Side-chain replacements in a minibinder designed against KdsC

The target was 3-deoxy-D-manno-octulosonate 8-phosphate phosphatase KdsC from Negativicoccus succinicivorans.

Target sequence: MADIKKLKLLVFDVDGTLTPATIEIGNDGELAKSFSVRDGLAMALAPYAGLKIALLTGRSSKITQHRGEELKVAFCRQGVQNKVAELSQIIAEEGWSWEEIGYMGDDLNDLGVLARVGFAAAPADAALEVQDCADWIASRNGGDGAAREWIEMVLKAQGRWDELVQFYKNQSSEESV

Starting binder sequence: RPVSAVLLDREGRARRYNPNMPRPEAAEFVRLVEERQEGWYQAGLATDEQRQRVLARYRARLAEIQ

All structures and effects on binding described here were a prediction model's estimates, presumably reasonable but never measured.

1. The first mutant changed the binder from S to W at position 4, V to H at position 54 and R to N at position 61. Computed against the starting design, the incumbent, it was strongly negative for binding. Binder S4, in a loop, had grazed target A115. On the binder's second helix, V54 had rested against target I137, and R61 had hydrogen-bonded to the backbone of target D132. The mutant could not be placed reliably. A polar histidine may have suited the isoleucine poorly, but the replacements were not tested separately.

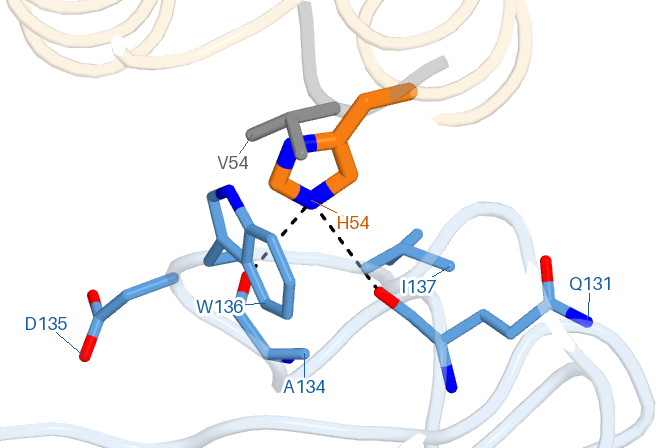
V to H at binder position 54, with the old side chain in gray, the new one in orange and target Q131, A134, D135, W136 and I137 in blue. Each close-up shows one of several predicted models, with close polar atoms joined by dashes; some don't hold up in repeat predictions, and the text doesn't count them.

2. R to A at position 31 was evaluated for its effect on binding, and the prediction was neutral. Neither residue, on the binder's first helix, kept a steady contact with the target, so the long, charged side chain appeared dispensable. The incumbent was retained with its arginine.

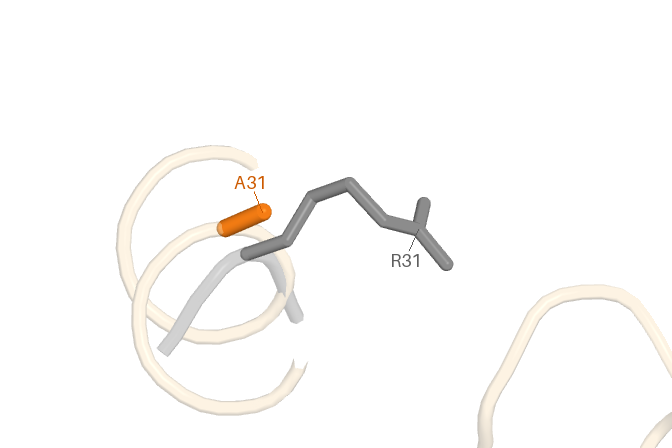
R to A at binder position 31, with no target residue near enough to be drawn.

3. Versus the incumbent, a mutant with A to G at position 5, A to K at position 14 and Q to M at position 50 was predicted to bind far worse. Of the binder's loop residues, A5 had only brushed target A115 and C133, and A14 had no regular partner. Binder Q50, on the second helix, had lain against target W136 and hydrogen-bonded to E149 and the backbone of I137. Methionine cannot reproduce an amide's hydrogen bonding, a plausible cause, although no dependable complex emerged to support it.

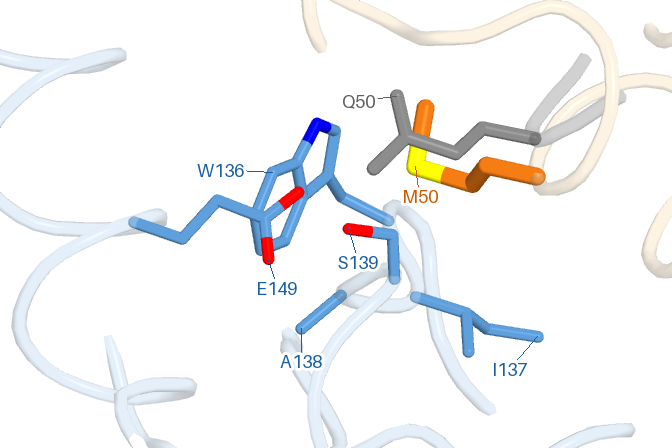
Q to M at binder position 50, beside target W136, I137, A138, S139 and E149.

4. The modelled effect of P to N at position 2 with L to F at position 45 was negative for binding. Binder P2 had made no lasting contact. Binder L45, in the loop between the helices, had nestled against target M153, K156 and A157 while its backbone hydrogen-bonded to target W136. The mutant's placement was uncertain. A rigid ring may have fitted less well than branched leucine, though losing the proline could also have mattered.

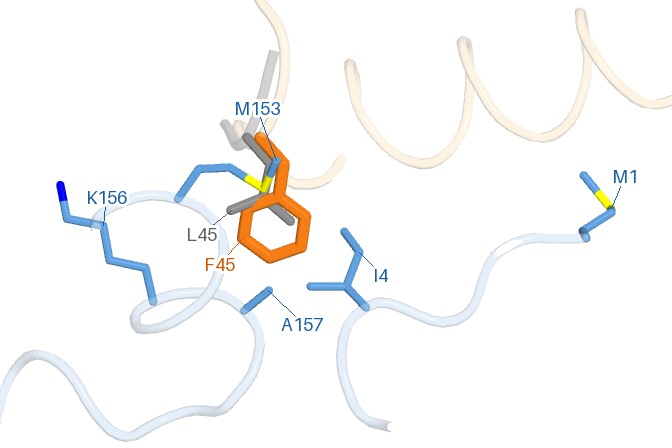
L to F at binder position 45, among target M1, I4, M153, K156 and A157.

5. For Q to R at position 37 with Q to H at position 50, the computation gave much weaker binding. Binder Q37, on the first helix, had hydrogen-bonded to the backbone of target D135, much as binder Q50 did at target I137. No trustworthy arrangement was found for the mutant. Bonds to a backbone demand a particular reach and angle, which either replacement might have missed.

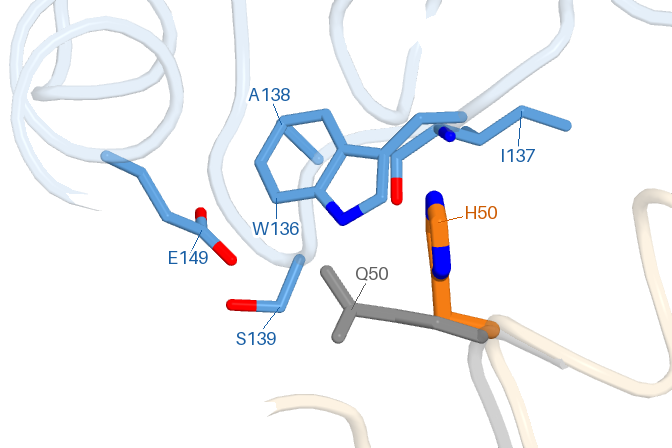
Q to H at binder position 50, overlaid on the incumbent's pose, with target W136, I137, A138, S139 and E149.

6. Computed against the incumbent, F to Y at position 29 was positive for binding, and the replacement was carried forward. Neither ring, on the first helix, touched the target steadily, but the binder settled differently. Its loop residue R16 now lay against target A115 and hydrogen-bonded to the backbone of L114 and V117, while binder Q50 and R57 lost their packing against target W136 and Q131, respectively. Arginine readily donates hydrogen bonds to backbone carbonyls, and this new anchor may have supplied the gain. The contacts did not explain how the added hydroxyl caused the shift.

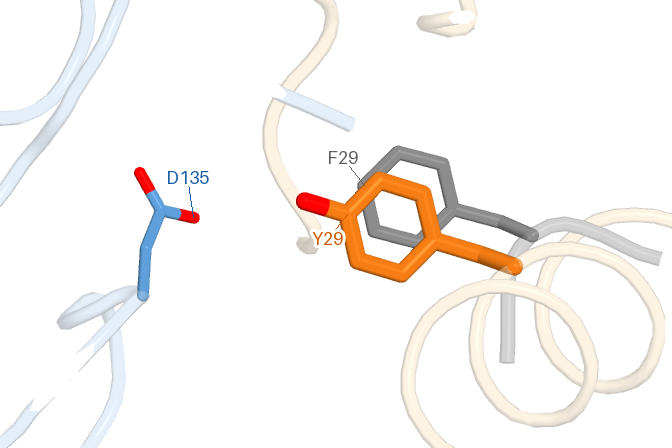
F to Y at binder position 29, shown with target D135.

7. S to G at position 4, L to F at position 32 and L to A at position 45 were evaluated together, and the binding prediction was unfavorable. Binder positions 4 and 32 had little or no contact before or after. Binder A45 kept the backbone bond to target W136 and met M1 and M153, but no longer reached K156 or A157. Binder W40 also lost target M153. New contacts, from binder R36 and W40 to target D3 and from binder A43 to target M1, evidently did not compensate. Alanine probably left the leucine's site underfilled.

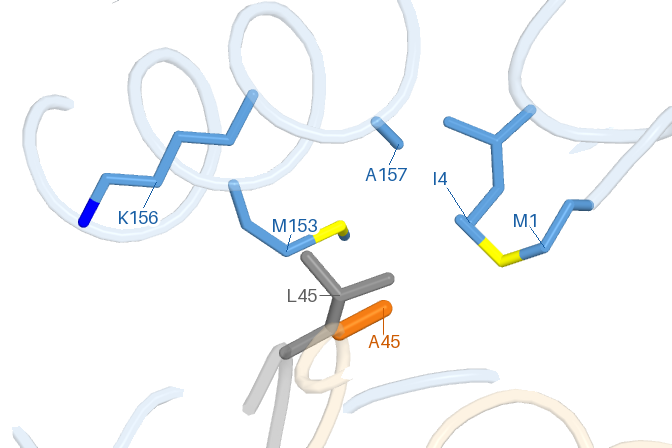
L to A at binder position 45, among target M1, I4, M153, K156 and A157.

8. Versus the incumbent, the mutant with L to N at position 45 was expected to bind far worse. It yielded no credible complex, and this time the replacement stood alone. Asparagine is close to leucine in size but polar, which suggested that the patch formed by target M153, A157 and the hydrocarbon stem of K156 needed a nonpolar partner.

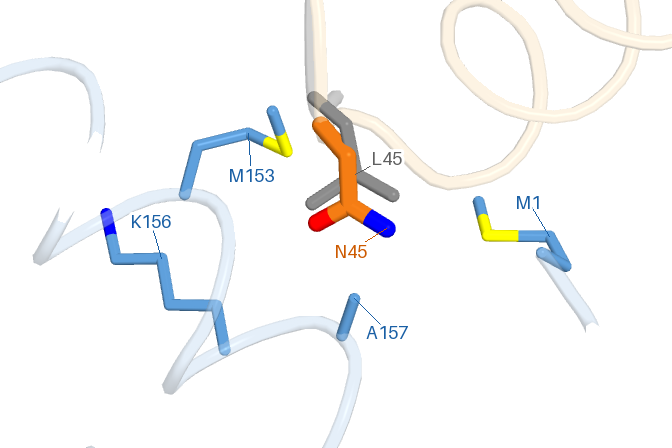
L to N at binder position 45, near target M1, M153, K156 and A157.

9. The predicted effect of R to A at position 13 on binding was neutral. Binder R13, in a loop, had held its positive charge near that of target R116, whereas alanine only skimmed target W98 and R116. Removing the apparent repulsion brought no benefit, perhaps because water already screened these flexible side chains. The incumbent kept R13.

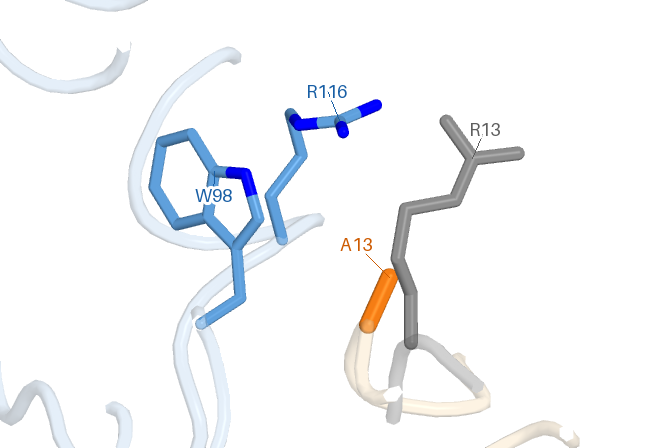
R to A at binder position 13, beside target W98 and R116.

10. For R to L at position 53, A to S at position 56 and R to Q at position 61, the computation gave tighter binding, and all three entered the incumbent. On the second helix, binder R53 had hydrogen-bonded to target Q131 and the backbone of A124, and lain against A124 and I137. Leucine kept only the nonpolar contact with I137. Binder Q61 stayed against target D132, exchanging arginine's salt bridge for a hydrogen bond to the backbone, while position 56 remained out of contact. Binder Y58 also gained packing against target C133. Shorter side chains may have let the helix sit more snugly, but no single replacement could be credited.

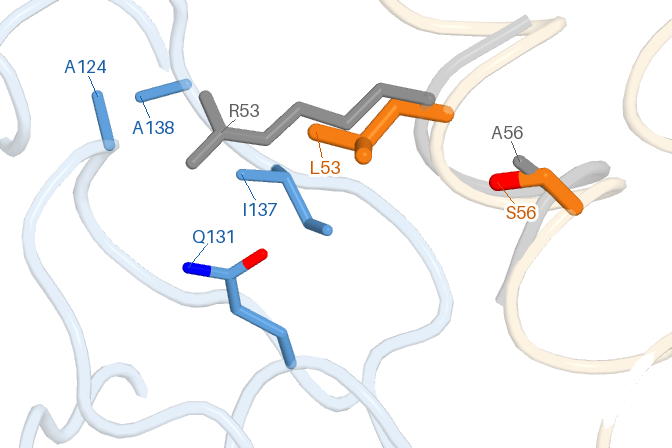
R to L at binder position 53 and A to S at position 56, with target A124, Q131, I137 and A138.

11. Computed against the incumbent, Y to F at position 17 with Y to F at position 41 was positive for binding, and both were adopted. Neither the loop position 17 nor the first-helix position 41 engaged the target steadily, with or without its hydroxyl, so the contacts left the gain unexplained. Better packing within the binder was one possibility.

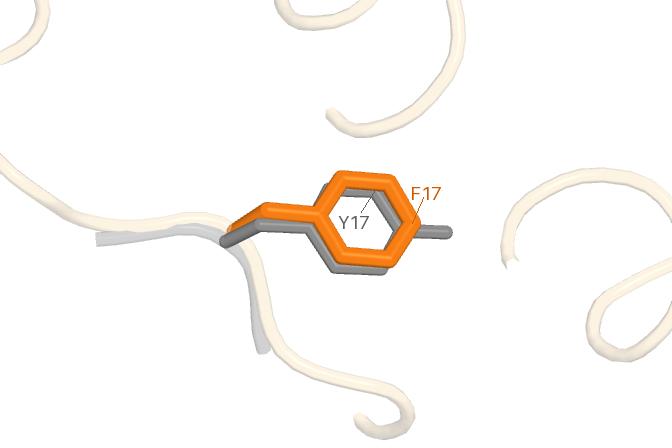
Y to F at binder position 17, with no target residue within drawing distance.

12. R to Y at position 36 and Y to D at position 58 were evaluated together, and the binding prediction was highly unfavorable. Binder R36, on the first helix, had touched target M1 and formed a salt bridge with D135. Binder Y58, on the second, had leaned on target C133 and hydrogen-bonded to the backbone of C133 and A134. The mutant had no well-defined position on the target. Removing a positive charge and adding a negative one probably suited the neighborhood of target D132 and D135 poorly.

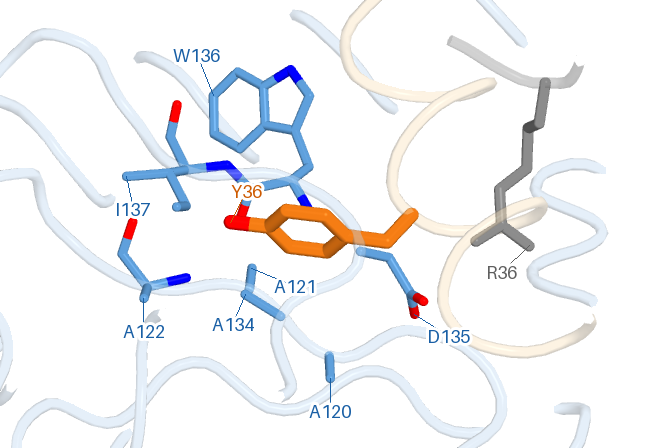
R to Y at binder position 36, overlaid on the incumbent's pose, with target A120 to A122 and A134 to I137.

13. Versus the incumbent, the mutant with L to S at position 45 was predicted to bind far worse. No reliable complex was obtained. Small, polar serine could presumably not cover target M153, K156 and A157 as leucine had. Like asparagine, it retained the backbone that had bonded to target W136, which pointed to the side chain as the important loss.

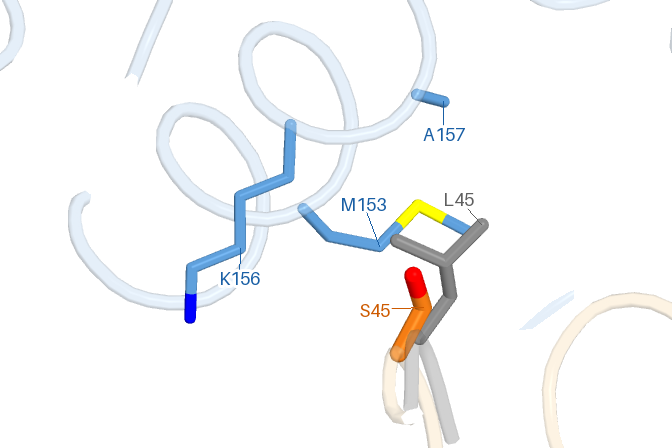
L to S at binder position 45, overlaid on the incumbent's pose, with target M153, K156 and A157.

14. The modelled effect of V to F at position 54 with Q to Y at position 61 was strongly negative for binding. Binder V54 had sat against target I137, and binder Q61 had both touched target D132 and bonded to its backbone. The new contacts were too uncertain to read. Either ring could have crowded the second helix away from the target. Crowding at position 54 would also fit the earlier histidine mutant, though neither case isolated it.

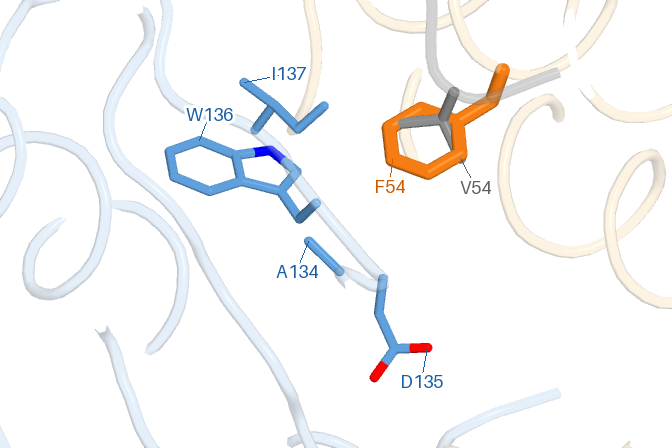
V to F at binder position 54, beside target A134, D135, W136 and I137.

15. For Y to F at position 58 with Q to M at position 61, the computation gave weaker binding. Without the hydroxyl, binder F58 lost the bonds to the backbone of target C133 and A134, along with the packing on C133, and merely grazed D132 and A134. Binder M61 still lay against target D132 but no longer bonded to its backbone. Both replacements roughly preserved size, suggesting that the polar groups mattered, although their shares were unresolved.

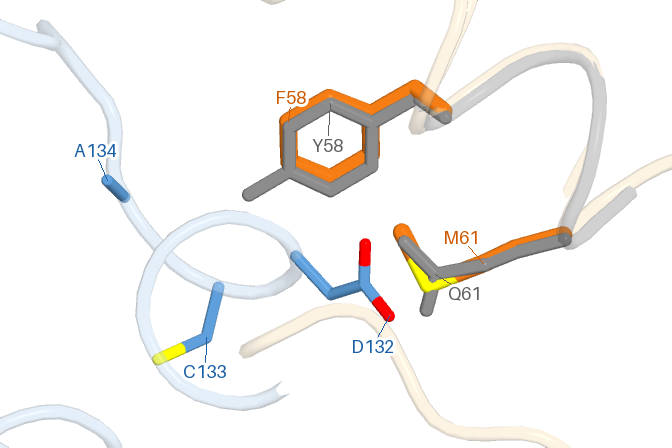
Y to F at binder position 58 and Q to M at position 61, with target D132, C133 and A134.

16. Computed against the incumbent, the combination of R to W at position 16, L to Y at position 45 and Y to L at position 58 was strongly negative for binding. Binder R16 had engaged target L114, A115 and V117 and formed a salt bridge with D135. In a shifted complex, tryptophan instead met target L111, D132 and C133, bonding to the backbone of the latter two. Binder Y45 kept the backbone bond to target W136 and contact with M153 and A157, but traded K156 for I4. Binder L58 fell out of contact, and W40 lost target M153. A new salt bridge from binder R15 to target D135 apparently could not offset the displaced anchors.

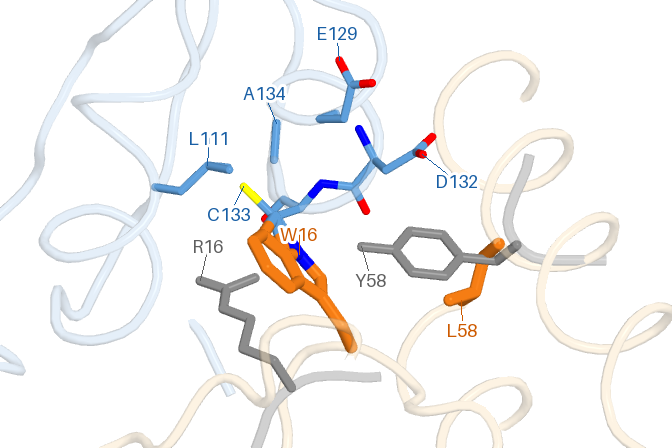
R to W at binder position 16 and Y to L at position 58, with the incumbent overlaid on the mutant's pose near target L111, E129, D132, C133 and A134.

17. R to F at position 15, L to V at position 53 and Q to Y at position 61 were evaluated together, and the binding prediction was highly unfavorable. Binder position 15, in a loop, lost a glancing contact with target M1, the shorter V53 scarcely reached target I137, and Y61 had no hold on target D132. The binder shifted, bringing its V3 against target A115 and C133 and its S4 into a hydrogen bond with target D135. Meanwhile binder R16 released target L114, A115 and V117. The penalty probably reflected losses along both the loop and the second helix.

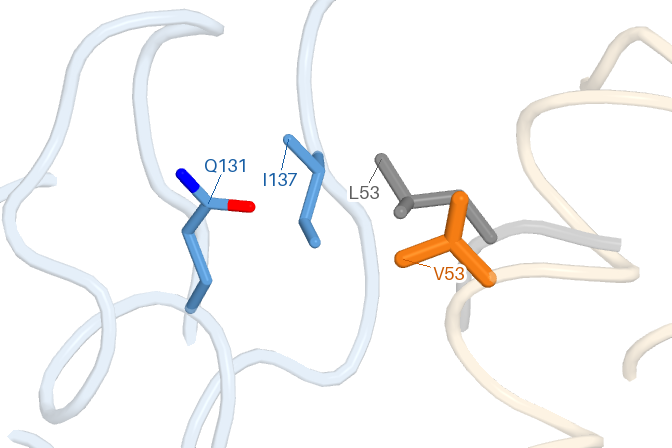
L to V at binder position 53, beside target Q131 and I137.

18. Versus the incumbent, the mutant with A to L at position 14 was predicted to bind about equally well. Alanine in this binder loop had no steady partner, and leucine only brushed target M1, seemingly burying too little surface to matter. The replacement was not kept.

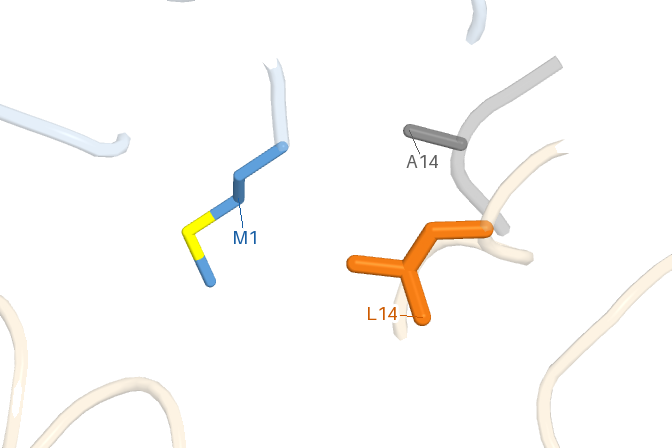
A to L at binder position 14, near target M1.

The best design overall was mutant 11, predicted to bind far better than the start and with a confidently modelled interface. It carried Y to F at positions 17 and 41, F to Y at position 29, R to L at position 53, A to S at position 56 and R to Q at position 61.

Final binder sequence: RPVSAVLLDREGRARRFNPNMPRPEAAEYVRLVEERQEGWFQAGLATDEQRQLVLSRYRAQLAEIQ

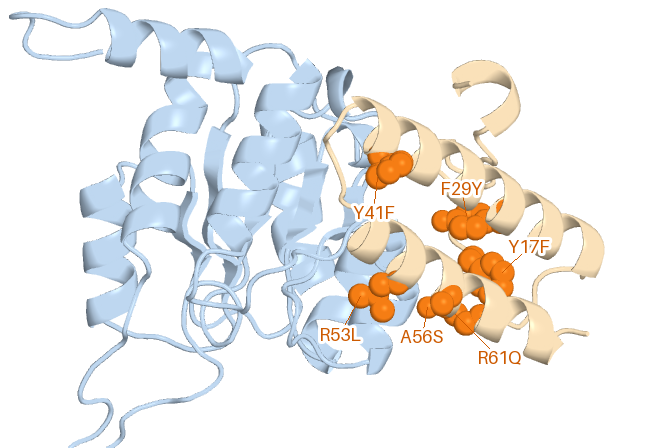
The whole final complex, with the target in pale blue, the binder in pale orange and the side chains that differ from the start as orange spheres.

The predictions favored a binder with closely fitted nonpolar contacts. The clearest preference was for leucine at position 45, against target M153, K156 and A157. Polar replacements there were very costly on their own, and mutants containing alanine or an aromatic ring also fell behind. Binder W40, never replaced, lay against target I4, F119, D135, W136 and M153, while the aliphatic L53 and V54 covered target I137.

Around these contacts, the predictions favored side chains able to hydrogen-bond to the target's backbone: binder R16 to L114 and V117, Q37 to D135, Q50 to I137, Y58 to C133 and A134, and Q61 to D132. Positive charges met the target's acids, with binder R16 and R36 at D135 and binder R57 at D132. These preferences were less certain, since they rested on combined replacements and R57 was never varied.

The changes to avoid, by these predictions, were polarity at position 45 and, more tentatively, rings at positions 54 and 61, an acid at position 58, and loss of the groups that bonded to the target's backbone. Single replacements at peripheral positions 13, 14 and 31 made little difference. Yet tyrosine at position 29 and the pair of phenylalanines at positions 17 and 41 were favored without any steady target contact, so residues outside the interface also shaped the modelled binding.